# Shaping a minibinder against a bacterial toxin 24 domain-containing protein

Target sequence, possibly one domain of the full protein: MNVHAYVSDPTSWVDPSGLEWKPGIGSPSMSEVGVTPNGGPTFAGTHHLFPVTGEQRNIVQIPMQGSRSRDFTQADKAAGITASDRAGTYTWHHIDDFDPKTGMTTMELVDTDAHRAVSGHKGSVYQFEQHTGLKYTQAGGGVAYSEKQGWVLGSPCKI

Starting binder, 91 residues: QSEETKKFLKQAYKIIVTLIINMIDEDGKVVFDEDLVKETAKLLIEEVKSDEEKKALIKMIKELIKEAKKNGKNKNIIQMLKLLLKIIEKN

Predicted starting complex, target first:
Amino acid sequence: MNVHAYVSDPTSWVDPSGLEWKPGIGSPSMSEVGVTPNGGPTFAGTHHLFPVTGEQRNIVQIPMQGSRSRDFTQADKAAGITASDRAGTYTWHHIDDFDPKTGMTTMELVDTDAHRAVSGHKGSVYQFEQHTGLKYTQAGGGVAYSEKQGWVLGSPCKI
Amino acid sequence: QSEETKKFLKQAYKIIVTLIINMIDEDGKVVFDEDLVKETAKLLIEEVKSDEEKKALIKMIKELIKEAKKNGKNKNIIQMLKLLLKIIEKN
């Protein structure tokens, strides 16, 4: 027996290039996914959200940090959640509500399979890239742009 | 392999798939993001509880790279898997 016994098709992940998500596309379990005013998916009010306990939250607002990894860190902090709490099961979803004046966006912590089902939607990362002309990475200038705007959180003065 | 190692590998695979999903941009293109790879490597390292699990994880990632190349998968996925492997082998 080979090592594929653990994973039946190790490269079976979907490459959704060219396909834009639209309401009603997906499995029957996705029928409850809502639509934002801008036409993108929202998981608010669905069972796909991370099951919060205590003071945790599964929907937060953050100023965009210029990269997905930095946004996930800030969303975790705002939500009272650790990366270990979501590892392998839940994914932060960027809502398409980027405000270029304040840098704010809504983040929803969503079942990874449910988030995968809405792949190809245009969220706040897309909106940031369209507004700035930059890639949403440190190397692409996204982090430097957010720093210039004063959106970066937890940046103590260091020499 | 032990039942514990099989359970670990299934969880590790889910974590790697989540990384791939997080690298898909709004146009449906896979974009290499080094920061996401580093965060994912940290999570995988924290999940490893034995040398058996670490060796099995390294073997799984090497096989994922081999299968991705064979199936003509996006080179940014291959680059991501190679960086993930490099970080895990060092820790």

The binder's first helix lies along target Y6, W13, A87, G88, T112 and R116. The following loop reaches target H121 to Y126, and the second helix meets target R68, S69, F72, A83 and R86.

All structures and binding outcomes here are computed predictions, and none has been measured. Each candidate carries mutations in the binder and is compared with the template, the best design up to that point.

## 1. Position 14

What does K to L at position 14, in the first helix, do?

Result: Computed binding goes down. Binder K14 rests against target G88, whereas the leucine candidate cannot be placed reliably on the target. A branched, uncharged side chain may suit this spot less than flexible lysine, but no contacts are available to check that.

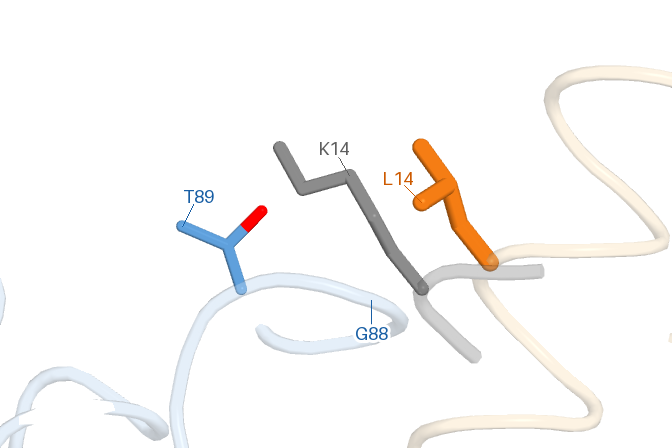
K to L at position 14 near target G88 and T89, with the old side chain gray, the new one orange and target residues blue. Only one of the repeated predictions is pictured each time, with dashes for its possible hydrogen bonds; the description keeps to bonds found in a majority of the models.

## 2. Positions 1 and 42

How does Q to M at position 1 fare together with K to N at position 42?

Result: The pair is predicted to be tolerated, with no clear gain, so the template stays. At the binder's N-terminus, a hydrogen bond to target Y6 gives way to nonpolar contact with the same residue. Position 42, in the second helix, has no lasting target contact in either form.

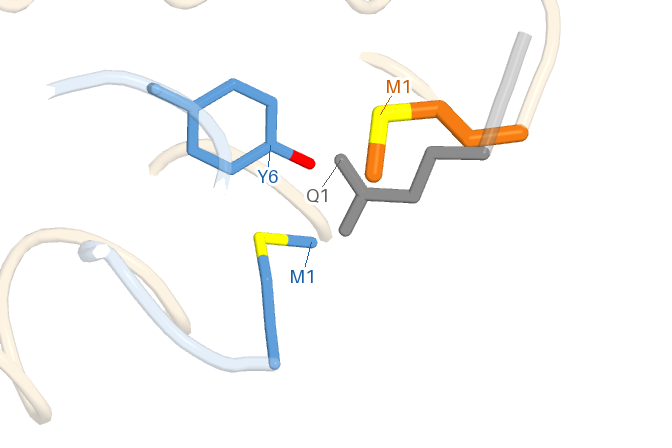
Q to M at position 1, with target M1 and Y6.

## 3. Positions 1 and 29

What if Q to M at position 1 comes with K to Y at position 29, in a loop?

Result: The combination is predicted to weaken binding and is dropped. No dependable binding arrangement emerges. Methionine was tolerated in the previous candidate, which casts suspicion on the tyrosine, but that mutation is not tested alone and binder K29 has no stable contact to lose.

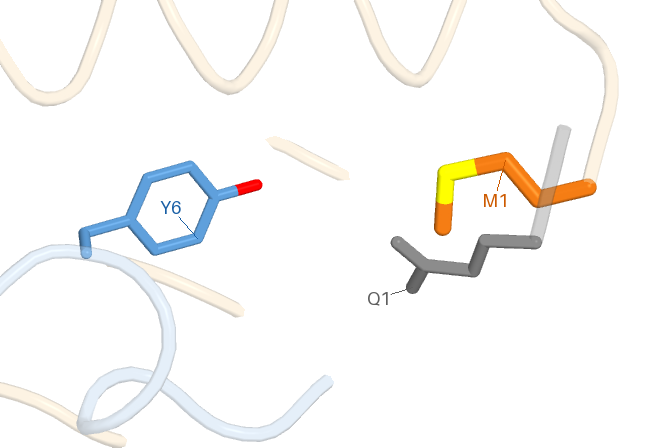
Q to M at position 1, with target Y6.

## 4. Position 77

What follows from I to L at position 77, in the fourth helix?

Result: Computed binding is about level, and the template is kept. Isoleucine lies against target W13, while leucine only grazes target P10. The binder shifts, bringing its Y13 against target Y6 and losing hydrogen bonds from its Q1 and E26.

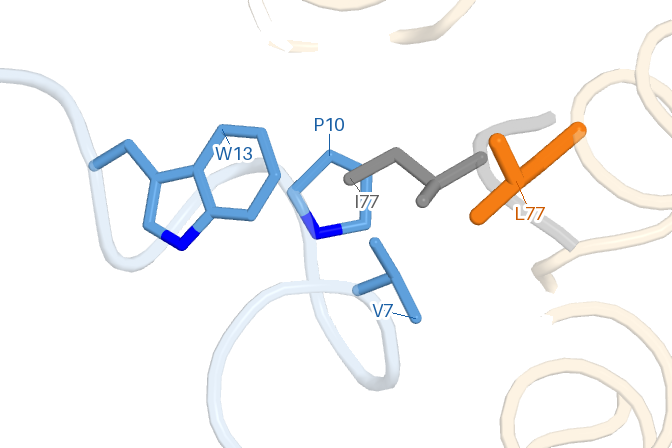
I to L at position 77, with target V7, P10 and W13.

## 5. Position 21

How does the first helix take I to K at position 21?

Result: The mutation is predicted to be tolerated but is not adopted. Lysine keeps isoleucine's contact with target R116, reaches T112 and forms a salt bridge with D113. Burying part of a charged side chain may cost about as much as these additions return.

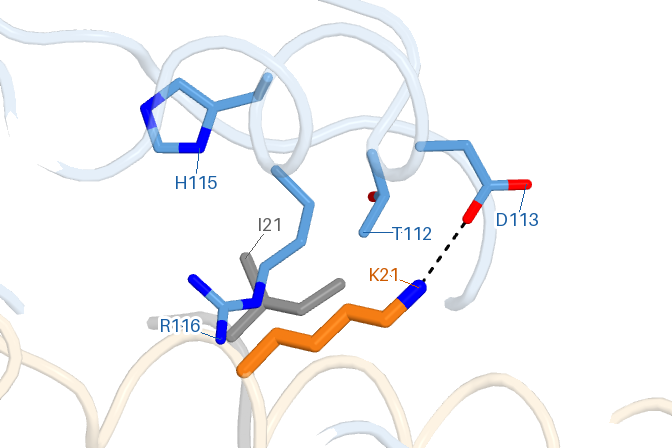
I to K at position 21, with target T112, D113, H115 and R116.

## 6. Position 22

What comes of N to D at position 22, in the first helix?

Result: The modelled interface is about as good as before, so the template stands. The two similarly shaped side chains both sit against target F72. Binder E26 gains hydrogen bonds to the backbone of target S124 and V125, while binder E39 loses its salt bridge with target R86.

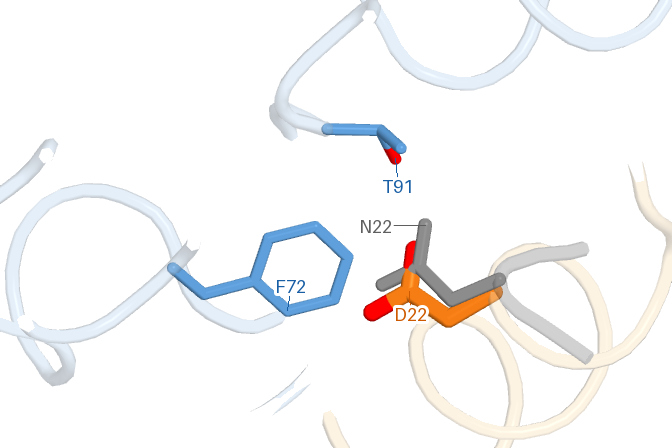
N to D at position 22, with target F72 and T91.

## 7. Positions 39 and 77

What happens with E to T at position 39 and I to V at position 77?

Result: Computed binding hardly moves, and neither mutation is kept. Binder E39, in the second helix, pairs with target R86 but also lies near negatively charged D76. Threonine, which just brushes target S69, removes both attraction and repulsion, and these may cancel. Valine preserves the contact with target W13.

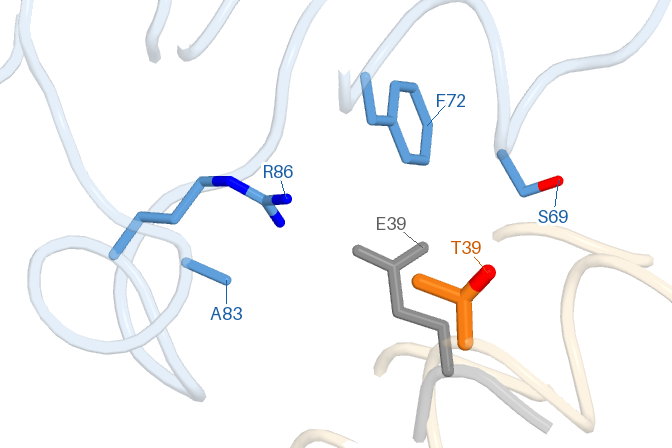
E to T at position 39, with target S69, F72, A83 and R86.

## 8. Position 21

What does I to Y at position 21 do?

Result: The modelled interface improves, and this candidate becomes the template. Isoleucine touches target R116, but tyrosine spreads across T112, H115 and R116 and hydrogen bonds to the side chain and backbone of H115. A broad ring with a polar tip seems to suit this patch. Salt bridges also appear from binder D25 to target K135 and from binder D35 to target R70.

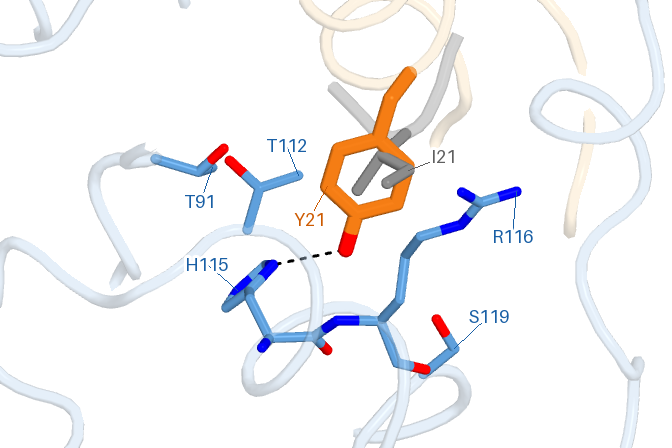
I to Y at position 21, with target T91, T112, H115, R116 and S119.

## 9. Positions 33 and 43

How do D to T at position 33 and L to Y at position 43 fare together?

Result: The pair is predicted to be severely damaging and is discarded. In the template, the binder's loop residue D33 hydrogen bonds to target S69, and L43 in the second helix leans on target A83 and S84. The candidate has no trustworthy placement. Tyrosine may be too bulky, or threonine may lose the hydrogen bond; the effects cannot be separated.

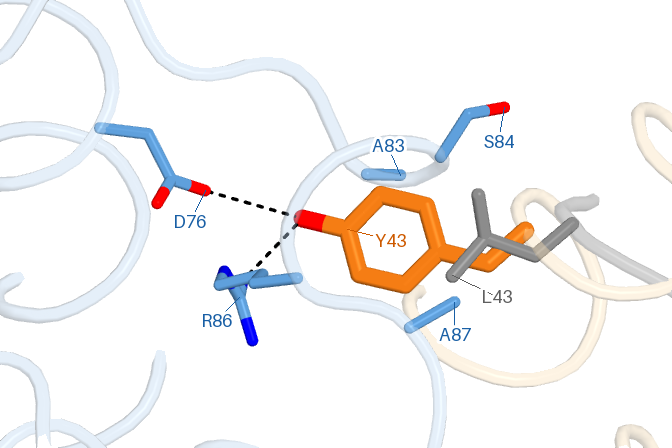
L to Y at position 43, with target D76, A83, S84, R86 and A87.

## 10. Position 33

What about D to P at position 33?

Result: The modelled interface deteriorates, so aspartate stays. Proline's side chain cannot hydrogen bond to target S69 and finds no other steady partner. The salt bridges from binder D25 and D35 also disappear, suggesting that the rigid ring disturbs the surrounding loop.

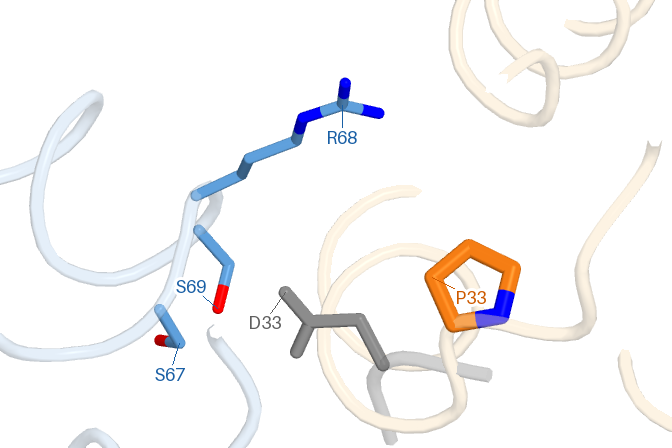
D to P at position 33, with target S67, R68 and S69.

## 11. Positions 1 and 36

What is the effect of Q to M at position 1 with L to I at position 36?

Result: Computed binding falls, and the template is unchanged. Either residue at binder position 1 touches target M1. In the second helix, leucine covers target S69 and F72, but isoleucine reaches only S69, and the binder's D25 and D35 salt bridges vanish. Losing the aromatic contact is a plausible cause, though the mutation is not isolated.

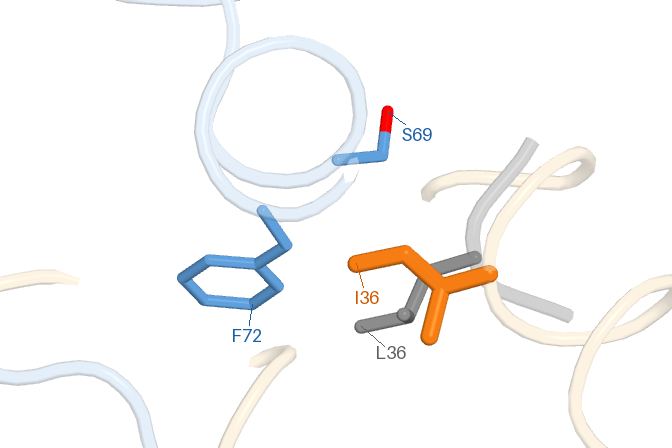
L to I at position 36, with target S69 and F72.

## 12. Position 18

How does T to Q at position 18, in the first helix, turn out?

Result: It is predicted to strengthen binding and enters the template. Threonine only skims target G88, T89, T91 and T112. The longer glutamine settles against G88 and hydrogen bonds to T112 and to the backbone of G88 and Y90. Its amide can both donate and accept hydrogen bonds, which probably suits these polar groups.

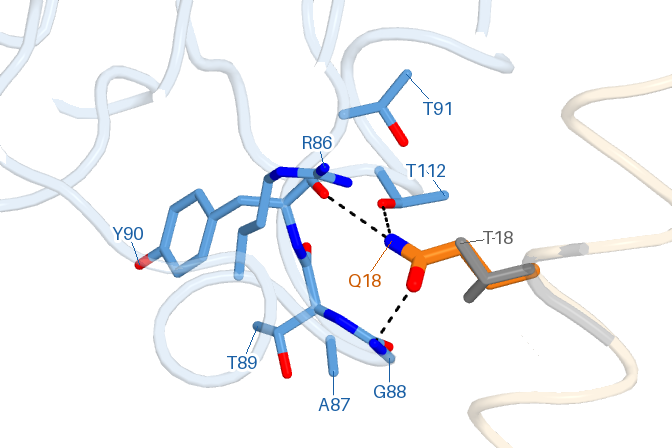
T to Q at position 18, with target R86 through T91 and T112.

## 13. Position 43

What does L to V at position 43 do?

Result: Valine is predicted to be advantageous and is carried forward. It keeps leucine's contact with target A83, though not, in this model, with S84. Binder E39 now also meets A83, and binder D33 regains its hydrogen bond to target S69. The smaller side chain may let the second helix sit closer.

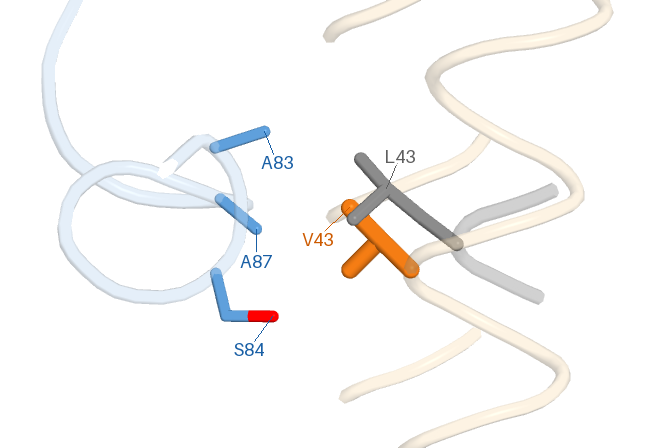
L to V at position 43, with target A83, S84 and A87.

## 14. Position 21

What follows from Y to Q at position 21?

Result: Computed binding goes down, so tyrosine remains. Glutamine retains contact with target R116 but loses T112 and H115, including the hydrogen bond to H115. A polar tip alone apparently cannot replace the ring's reach and surface.

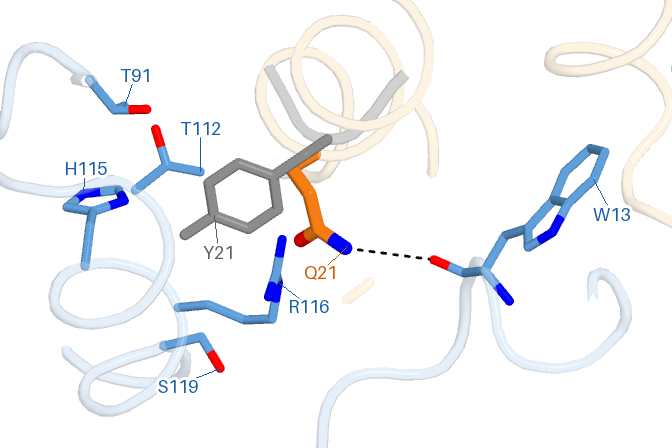
Y to Q at position 21, with target W13, T91, T112, H115, R116 and S119.

## 15. Positions 9 and 33

How does L to D at position 9 fare alongside D to E at position 33?

Result: The modelled interface improves, and both mutations join the template. In the first helix, leucine has only glancing contact with target M1 and Y6, whereas aspartate rests against M1. Glutamate keeps the hydrogen bond to target S69 with a longer side chain. These modest changes do not clearly explain the gain, and neither mutation can be credited alone.

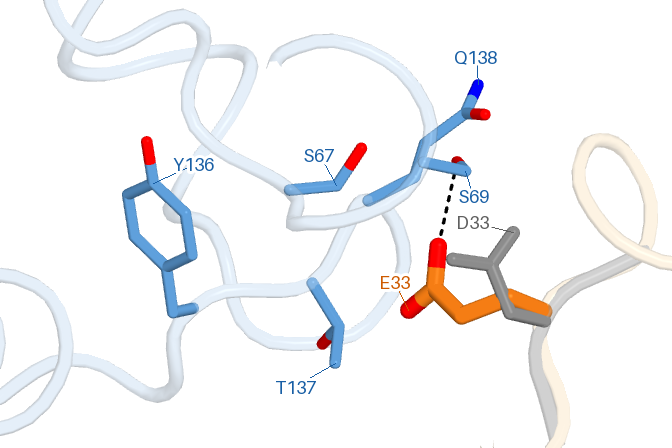
D to E at position 33, with target S67, S69, Y136, T137 and Q138.

## 16. Position 33

What comes of E to H at position 33?

Result: Histidine is predicted to weaken binding and is not kept. It gives up the hydrogen bond to target S69 and makes only faint contact with R68, Y136 and T137. New interactions from binder D25 and D35 apparently do not compensate.

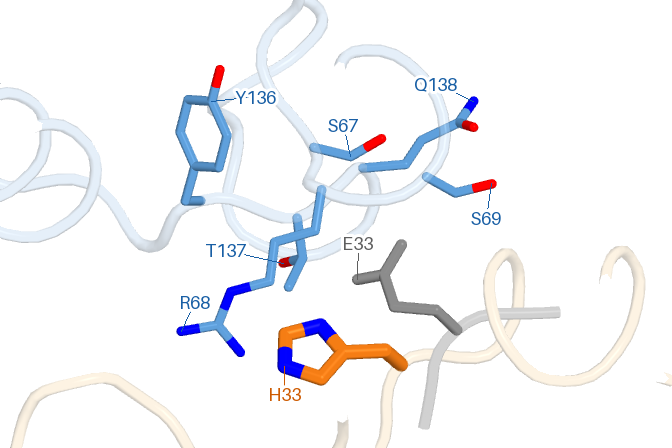
E to H at position 33, with target S67, R68, S69, Y136, T137 and Q138.

## The final design

Candidate 15 is the best overall, with a confidently modelled interface and far better predicted binding than the start. It carries L to D at position 9, T to Q at 18, I to Y at 21, D to E at 33 and L to V at 43.

Final sequence: QSEETKKFDKQAYKIIVQLIYNMIDEDGKVVFEEDLVKETAKVLIEEVKSDEEKKALIKMIKELIKEAKKNGKNKNIIQMLKLLLKIIEKN

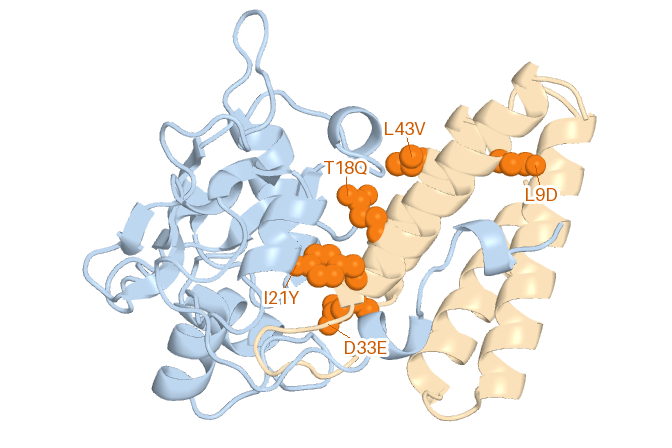
The whole final complex, with the target pale blue, the binder pale orange and side chains that differ from the start as orange spheres.

## What the predictions favor

On the binder's first helix, the predictions favor glutamine at 18, long enough to hydrogen bond with target G88, Y90 and T112. At 21 they favor tyrosine, whose ring covers target T112, H115 and R116 while it hydrogen bonds to H115. In the loop, position 33 does best with an acidic side chain that reaches target S69. On the second helix, they favor a small nonpolar valine at 43 against target A83, and probably leucine at 36 against F72. Aspartate at 9 is supported only together with glutamate at 33.

Positions 22 and 77 accept the conservative swaps tried. Avoid leucine in place of lysine at 14, glutamine in place of tyrosine at 21, and proline or histidine at 33. Tyrosine at 29 or 43, threonine at 33 and isoleucine at 36 also warrant caution, although each was tested only alongside another mutation.